Side-chain preferences of a minibinder against Haliotis L-selectin-like protein

A phenylalanine at the very end of the target chain was the most distinctive residue of this site, lying beside an N-terminal strand that offered backbone hydrogen bonds and several basic side chains. The target was an L-selectin-like protein from Haliotis, possibly a single domain of it, and the binder had 76 residues. All structures and effects on binding were computed, not measured.

Target sequence: MGKRCIKVVTDPLNRNSARDHCKDYSADLITLENQAKIGEIRDFMVANGHGSGNERYWTGASQINGGWLWMNNGMTFSSTSDIWCNGEPSDITEECAAIASPTFPCIFDVVCSGTYKFVCEIQF

Starting binder: MIDRRRVLAVVMEIAEENGPEGLSIESVRKRYTERYPVSPEEFDELAEIAEELIPMVKEFLPDGNYLFISSDGENQ

Co-folded model of the target and the binder:
């Protein structure tokens, strides 16, 4: 059962509030396991008019004890993963991560109190 | 006991195949019972969970703003 359904939510919230919104639908914030999944999400977002300009979207990435993990499944990933934008992560005090622009989707570390759009994911 | 996560998976599979408008208690019950054994005492519980999940999924899947992704990129 590797199937997922994602939904782009355009009403901006801080990271924890965005997660709570996803949880209301038995979902969580998106997990970005590989470039193929990122590509599918990018193509979908562009086709549906998302991400023109400097829009940012929360992910389920969280920094815990100096390492990065996906909150949905607890799996860790490297600070040198190819899903990071060039030069990211750049600031050890930024414990959350967001998608930078859907036309070039990679993630970057940010302060969790910011308010961004977000992507929810149901695993089924 | 009926597993809510299993019912959610069935609901999502029907929505993927037929769109969210293809969801009904009957379609969920039929698909679930084809995959999982359900005792007679559990049919009401299955229906109750489906009644909860169908409108939730219809609300999650608004007009064209969702994407179904099969497997973690193996289908490139």
């Amino acid at each position: 059962m590797g199937k997922r359904c994602i939904k782009v939510v355009t009403d901006p919230l801080n990271r924890n509030s965005a997660r709570d919104h996803c949880k209301d639908y038995s979902a969580d914030l998106i997990t970005l396991e590989n470039q193929a999944k990122i590509g599918e999400i990018r193509d979908f977002m562009v086709a549906n008019g998302h991400g023109s300009g400097n829009e940012r979207y929360w992910t389920g990435a969280s920094q815990i004890n100096g390492g990065w993990l996906w909150m949905n499944n607890g799996m860790t990933f490297s600070s040198t993963s190819d899903i990071w934008c060039n030069g990211e992560p750049s600031d050890i005090t930024e414990e959350c991560a967001a998608i930078a622009s859907p036309t070039f989707p990679c993630i970057f570390d940010v302060v969790c109190s910011g308010t961004y759009k977000f992507v929810c994911e149901i695993q089924f | 006991m009926i597993d809510r996560r299993r019912v959610l998976a069935v609901v999502m599979e029907i929505a993927e195949e037929n769109g969210p408008e293809g969801l009904s208690i009957e379609s969920v019950r039929k698909r679930y019972t084809e995959r999982y054994p359900v005792s007679p005492e559990e049919f009401d519980e299955l229906a109750e969970i489906a009644e909860e999940l169908i409108p939730m999924v219809k609300e999650f899947l608004p007009d064209g703003n969702y994407l179904f992704i099969s497997s973690d990129g193996e289908n490139q």

In the starting model, binder helix 1 lay against target F124, helix 3 covered target Y25, and a short binder strand paired with the target's N-terminal strand. Substitutions always refer to the binder. Each round was compared with the parent sequence, the best design up to that point.

In round 1, L8I/L67I was predicted to be deleterious. Binder I67 kept the leucine's backbone pairing with target I6 and its packing on I6 and F44. Binder I8 reached target F124, but binder A9 lost that contact, and binder R4 and R5 lost hydrogen bonds to target S26 and Q123. Helix 1 may have shifted unfavorably.

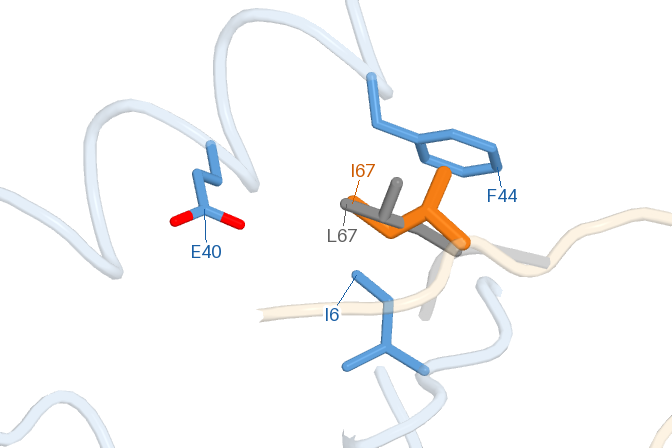
L67I near target I6, E40 and F44, with the old side chain gray, the new one orange and target residues blue. In every panel, a dashed line is a polar contact in that particular model; only those that persist from model to model count as bonds in the text.

Round 2, E16R/N65H, was strongly disfavored by the calculation, and no reliable complex emerged. Binder E16 had formed a salt bridge with target K3, which arginine would be expected to repel. Histidine may also have disturbed the hydrogen bond from binder position 65 to target H50.

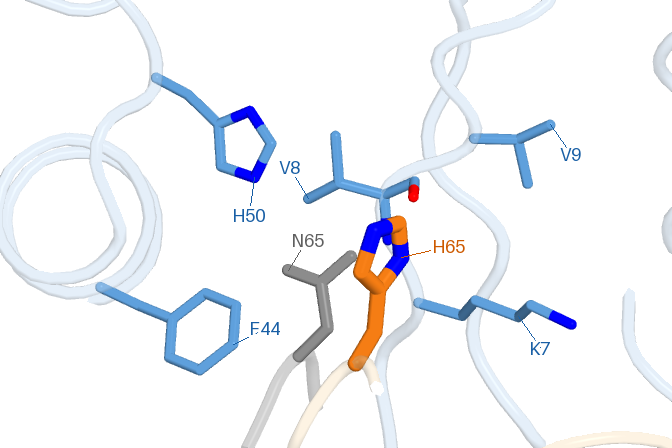
N65H near target V8, F44 and H50.

R5K/E59K/F60M/L67S, in round 3, was predicted to diminish binding sharply, leaving the placement uncertain. Binder F60 had nestled among target K7, Y25, A27, C120 and I122, while binder E59 hydrogen-bonded to Y25. Losing both, along with the leucine's nonpolar packing, plausibly undermined the interface.

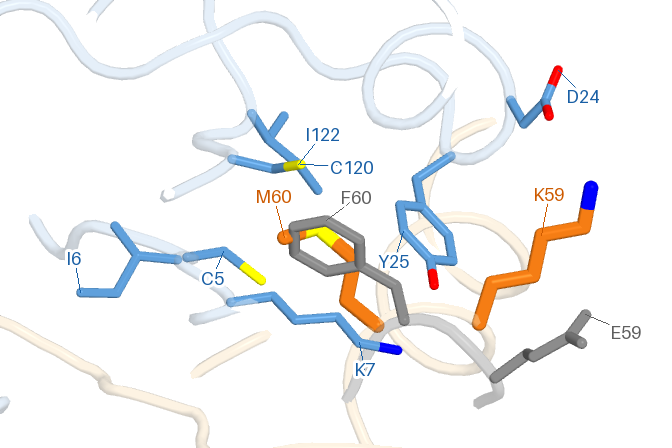
F60M/E59K near target K7, Y25, C120 and I122.

Round 4 introduced E16K/G64Y/S70H/Q76F, which was predicted to be highly deleterious. No dependable pose was found. A positive charge again replaced the partner of target K3, and tyrosine added bulk to a binder loop that had only grazed target F44 and N48.

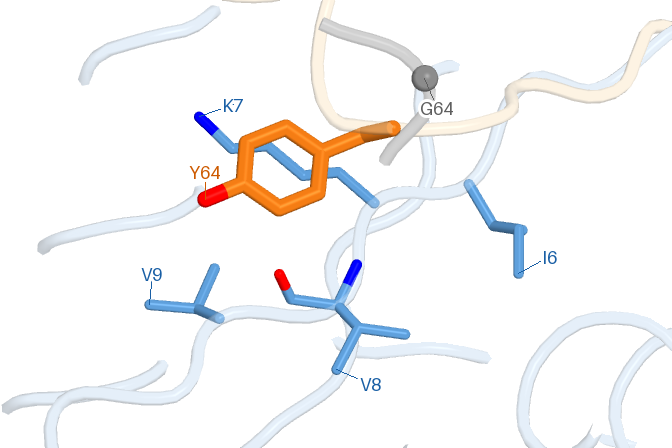
G64Y, laid onto the parent pose, near target I6, K7, V8 and V9.

The calculation strongly disfavored L8S/G64M/L67F/F68E in round 5 and could not settle on a complex. Binder F68 had rested on target C5 and F124, a nonpolar surface likely to suit a carboxylate poorly.

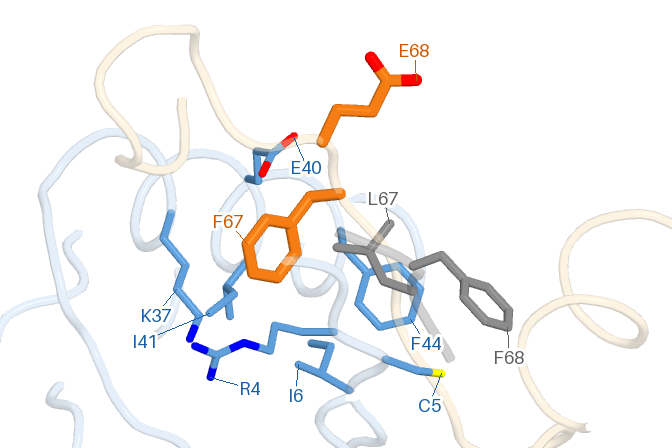
L67F/F68E, laid onto the parent pose, near target C5, I6 and F44.

For E16N/Y66F/S71A/D72E in round 6, predicted binding fell steeply and the binder's position was unresolved. Asparagine removed the charge that paired with target K3. Phenylalanine preserved the ring that had packed on target C5, though not its hydroxyl.

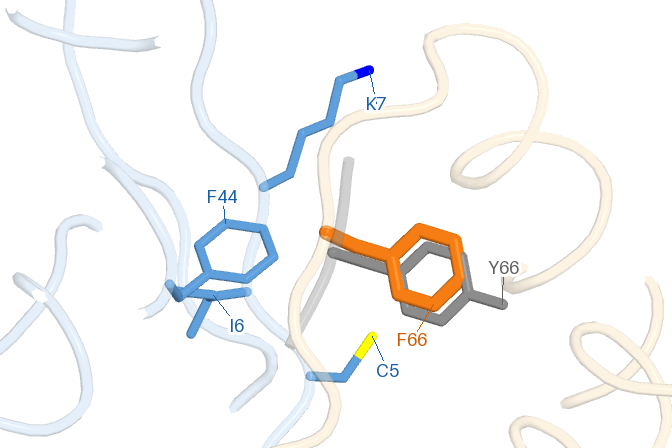
Y66F near target C5, I6, K7 and F44.

Round 7, R5Y/E59Q/Y66N/G73S, was also predicted to be very deleterious, with no trustworthy arrangement. It altered binder residues that had hydrogen-bonded to target Q123 and Y25 and removed the ring against target C5. Any of these could have mattered.

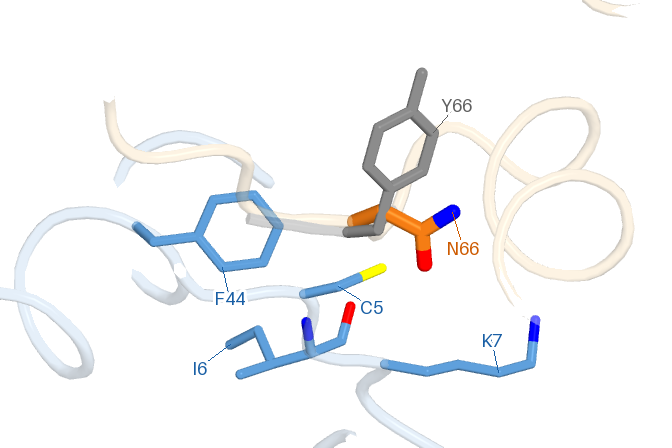
Y66N near target C5, I6, K7 and F44.

E16D/F60E was heavily disfavored by the calculation in round 8, again without a credible pose. Aspartate retained the charge facing target K3 but shortened its reach. Glutamate put a charge where binder F60 had covered largely nonpolar atoms, probably the costlier change.

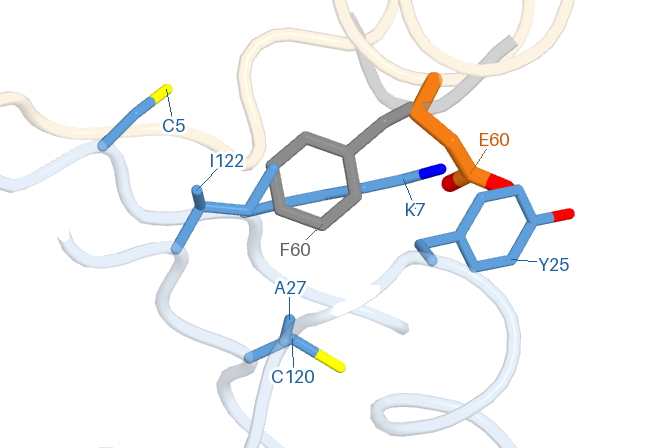
F60E, laid onto the parent pose, near target K7, Y25, C120 and I122.

In round 9, E13D/M56I/Y66L/Q76V was predicted to diminish binding greatly, and docking was indeterminate. Binder E13, M56 and Y66 had lain against target F124, Y25/S26 and C5, respectively. Shorter or branched replacements may have fitted these surfaces less well.

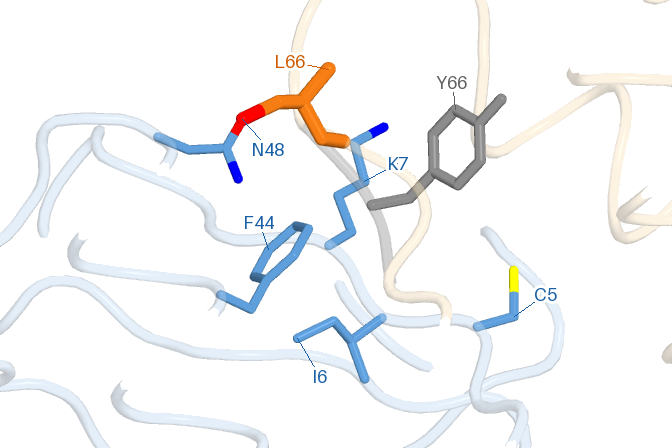
Y66L near target C5, I6, K7 and F44.

Round 10 combined E13D/E16R/F60L/L67M and was predicted to be severely deleterious. With no reliable model, the cause was uncertain, but the variant both set arginine opposite target K3 and removed the aromatic ring beside target Y25.

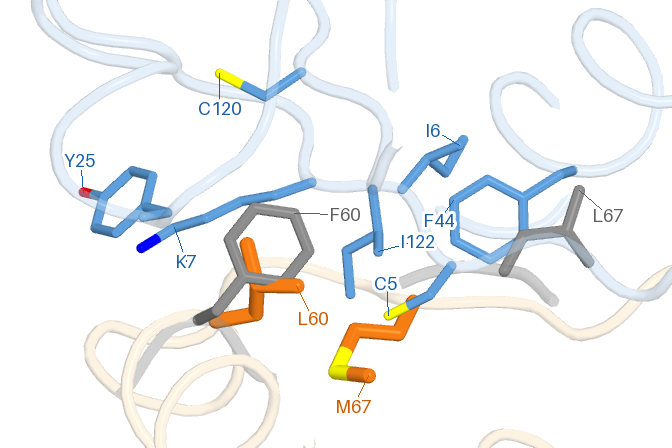
F60L/L67M near target I6, Y25, F44 and I122.

P62A/L67K, in round 11, was predicted to boost binding greatly. Binder A62 gave up the proline's contact with target K7, and binder E59 lost its backbone hydrogen bond there. Instead, K7 gained a salt bridge with binder D63 and packing from binder Y66. Binder K67 kept the strand pairing and contact with target F44, although it no longer packed on I6. Removing proline may have let the adjoining loop settle around target K7, but neither substitution was tested alone. This variant became the parent sequence.

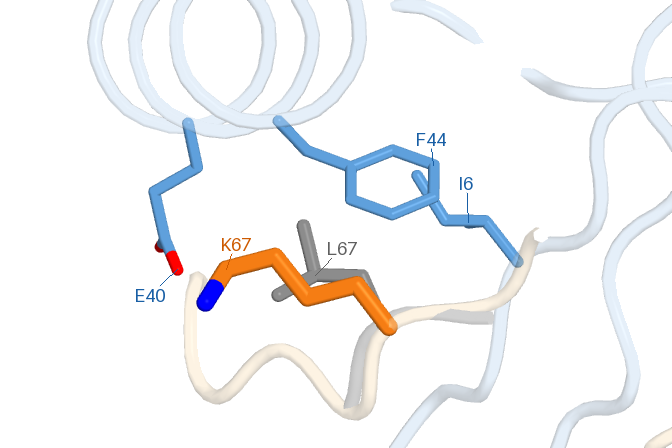
L67K near target I6, E40 and F44.

Round 12, E13Y/Q76N, was predicted to be neutral, and the parent sequence was retained. Binder Y13 kept the contact with target F124 and added packing on target K3, to no evident advantage. Binder position 76 had no lasting contact in either form.

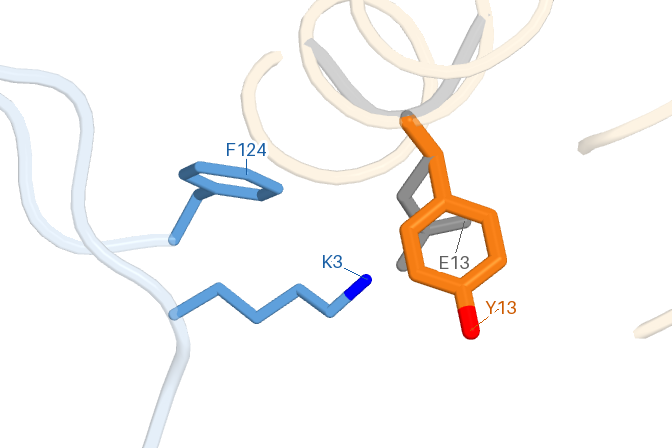
E13Y near target K3 and F124.

K67I/S71D left predicted binding essentially unchanged in round 13 and was not adopted. Isoleucine restored packing on target I6, suggesting that lysine was not indispensable. Binder D71 exchanged the serine's contacts with target K37 and E40 for backbone pairing with target G2 and a salt bridge with target R4, but approached the like-charged target E33. Gains and losses may have cancelled.

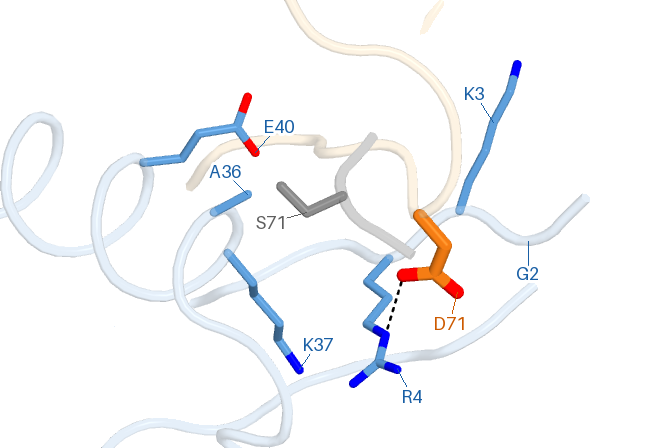
S71D near target G2, R4, K37 and E40.

In round 14, the calculation strongly disfavored E59S/F60I. Binder S59 lost the hydrogen bond and packing with target Y25. Binder I60 still touched target K7 and Y25 but no longer reached C120 or I122, and binder M56 lost target S26. The smaller side chains apparently left this patch underfilled.

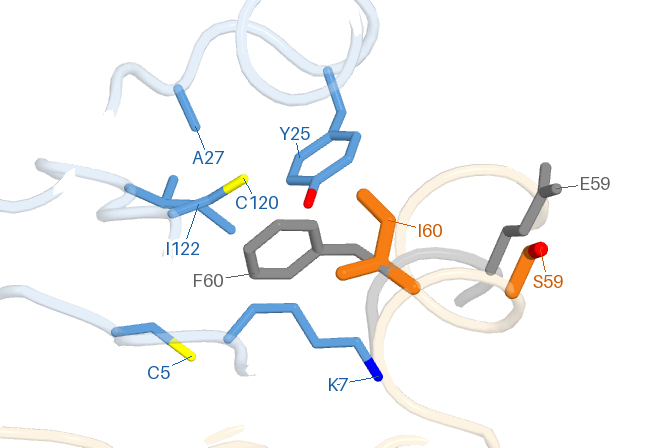
F60I/E59S near target K7, Y25, C120 and I122.

Round 15, F60L/F68K, was predicted to be highly deleterious and yielded no convincing complex. Two binder rings were removed together, one from target Y25, C120 and I122 and the other from target C5 and F124, probably sacrificing much nonpolar packing.

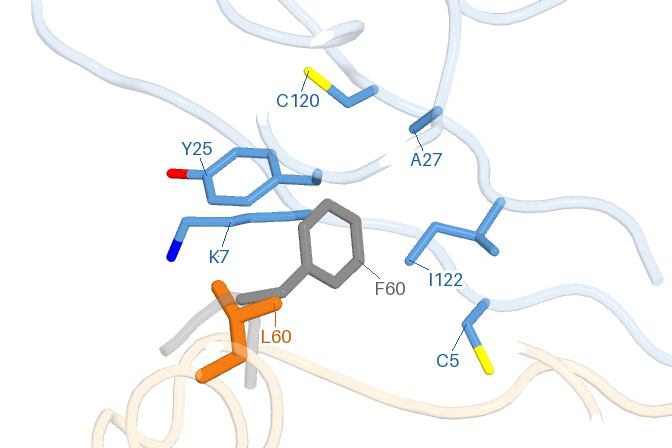
F60L near target K7, Y25, C120 and I122.

M1G/E13D/I69L/S70G was predicted to be beneficial in round 16. Binder D13 traded packing on target F124 for a salt bridge with target K3, joining binder E16. Binder L69 preserved the isoleucine's contacts with target R4, I6, K37 and E40. Binder G70 gained a backbone hydrogen bond to E40, perhaps through glycine's flexibility, and binder K67 regained packing on I6, while G1 made no steady contact. The new polar bonds could explain the gain, although the contributions were not separated. All four substitutions passed into the parent sequence.

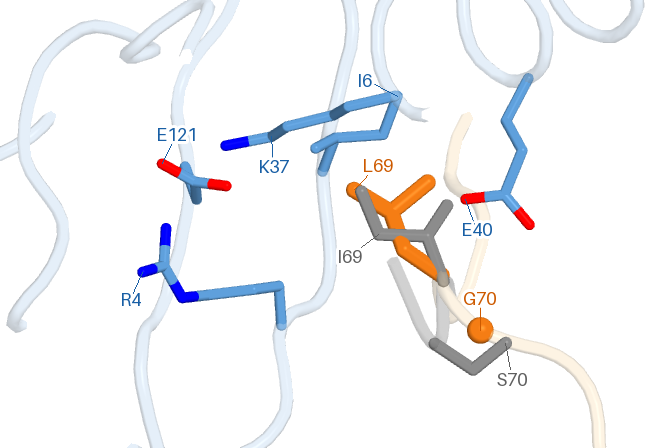
I69L/S70G near target R4, I6, K37 and E40.

In round 17, L8M/M12T/Y66F/K67Q was predicted to diminish binding drastically, with no well-defined pose. Binder M12 had spanned target C5, I122 and F124, which a short, polar threonine was unlikely to do. The binder strand also changed where it met target K7 and F44.

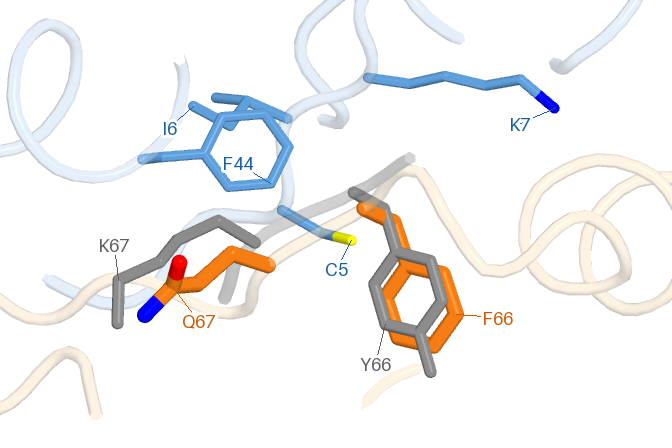
K67Q/Y66F near target C5, I6, K7 and F44.

D13E/E16I was disfavored by the calculation in round 18. Both salt bridges to target K3 disappeared: binder E13 only brushed K3 and F124, while binder I16 packed on F124. The added nonpolar contact seemingly could not replace charge pairing.

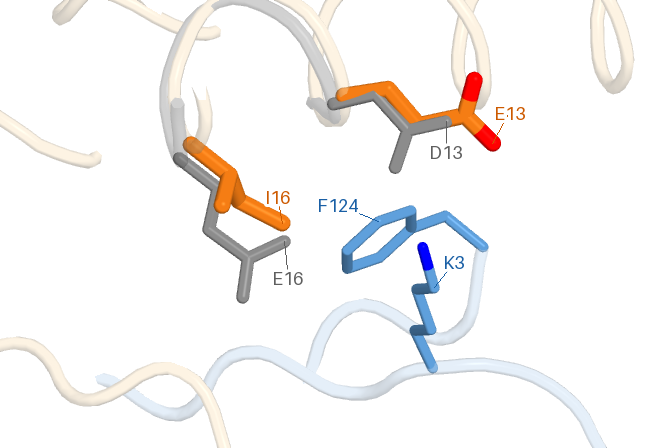
D13E/E16I near target K3 and F124.

Round 19, M12S/D63A/N65L/L69F, was predicted to be strongly deleterious. Binder S12 touched only target F124, and binder A63 lost the salt bridge with target K7. Binder L65 exchanged the hydrogen bond to target H50 for packing on V8, F44, N48 and H50, while binder F69 lost target K37. Binder E59 also lost its hydrogen bond to target Y25. The new packing apparently did not offset these losses.

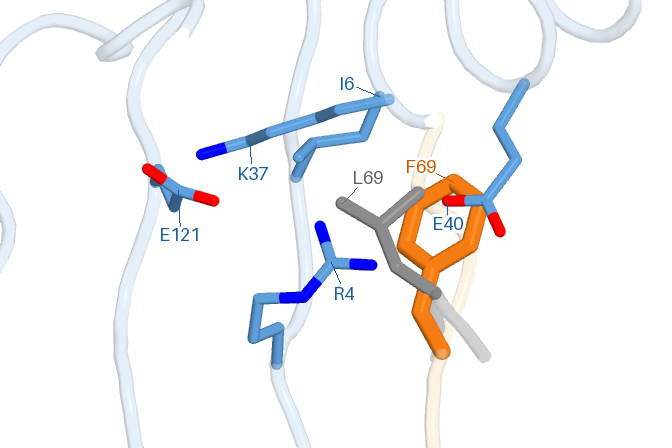
L69F near target R4, I6, K37 and E40.

The best design overall was that of round 16, carrying M1G/E13D/P62A/L67K/I69L/S70G. It was predicted to bind far better than the starting binder, and its interface was modelled with confidence.

Final binder: GIDRRRVLAVVMDIAEENGPEGLSIESVRKRYTERYPVSPEEFDELAEIAEELIPMVKEFLADGNYKFLGSDGENQ

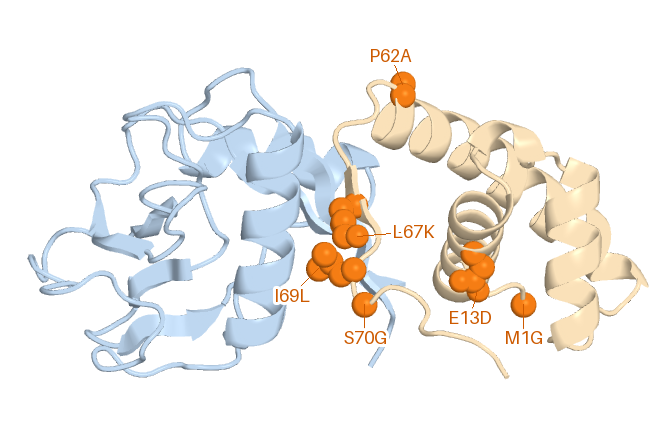
The final complex, with the target pale blue, the binder pale orange and side chains differing from the start as orange spheres.

Because substitutions were always combined, the preferences at individual positions remained inferences. The predictions favored a binder whose backbone at N65, K67 and L69 paired with target V8, I6 and R4, followed by a glycine bonding to target E40. They favored aromatic binder residues at 60, 66 and 68 and a long nonpolar side chain at 12, together covering target C5, Y25, C120, I122 and F124. Around this core, the preferred pattern placed binder acids at 13 and 16 for target K3 and at 63 for target K7, beside alanine at 62, with binder E59 and N65 hydrogen-bonding to target Y25 and H50. Binder position 67 accommodated lysine or isoleucine against target F44. The calculation disfavored variants that shrank or charged the nonpolar core, placed basic residues opposite target K3, or traded salt bridges for extra packing.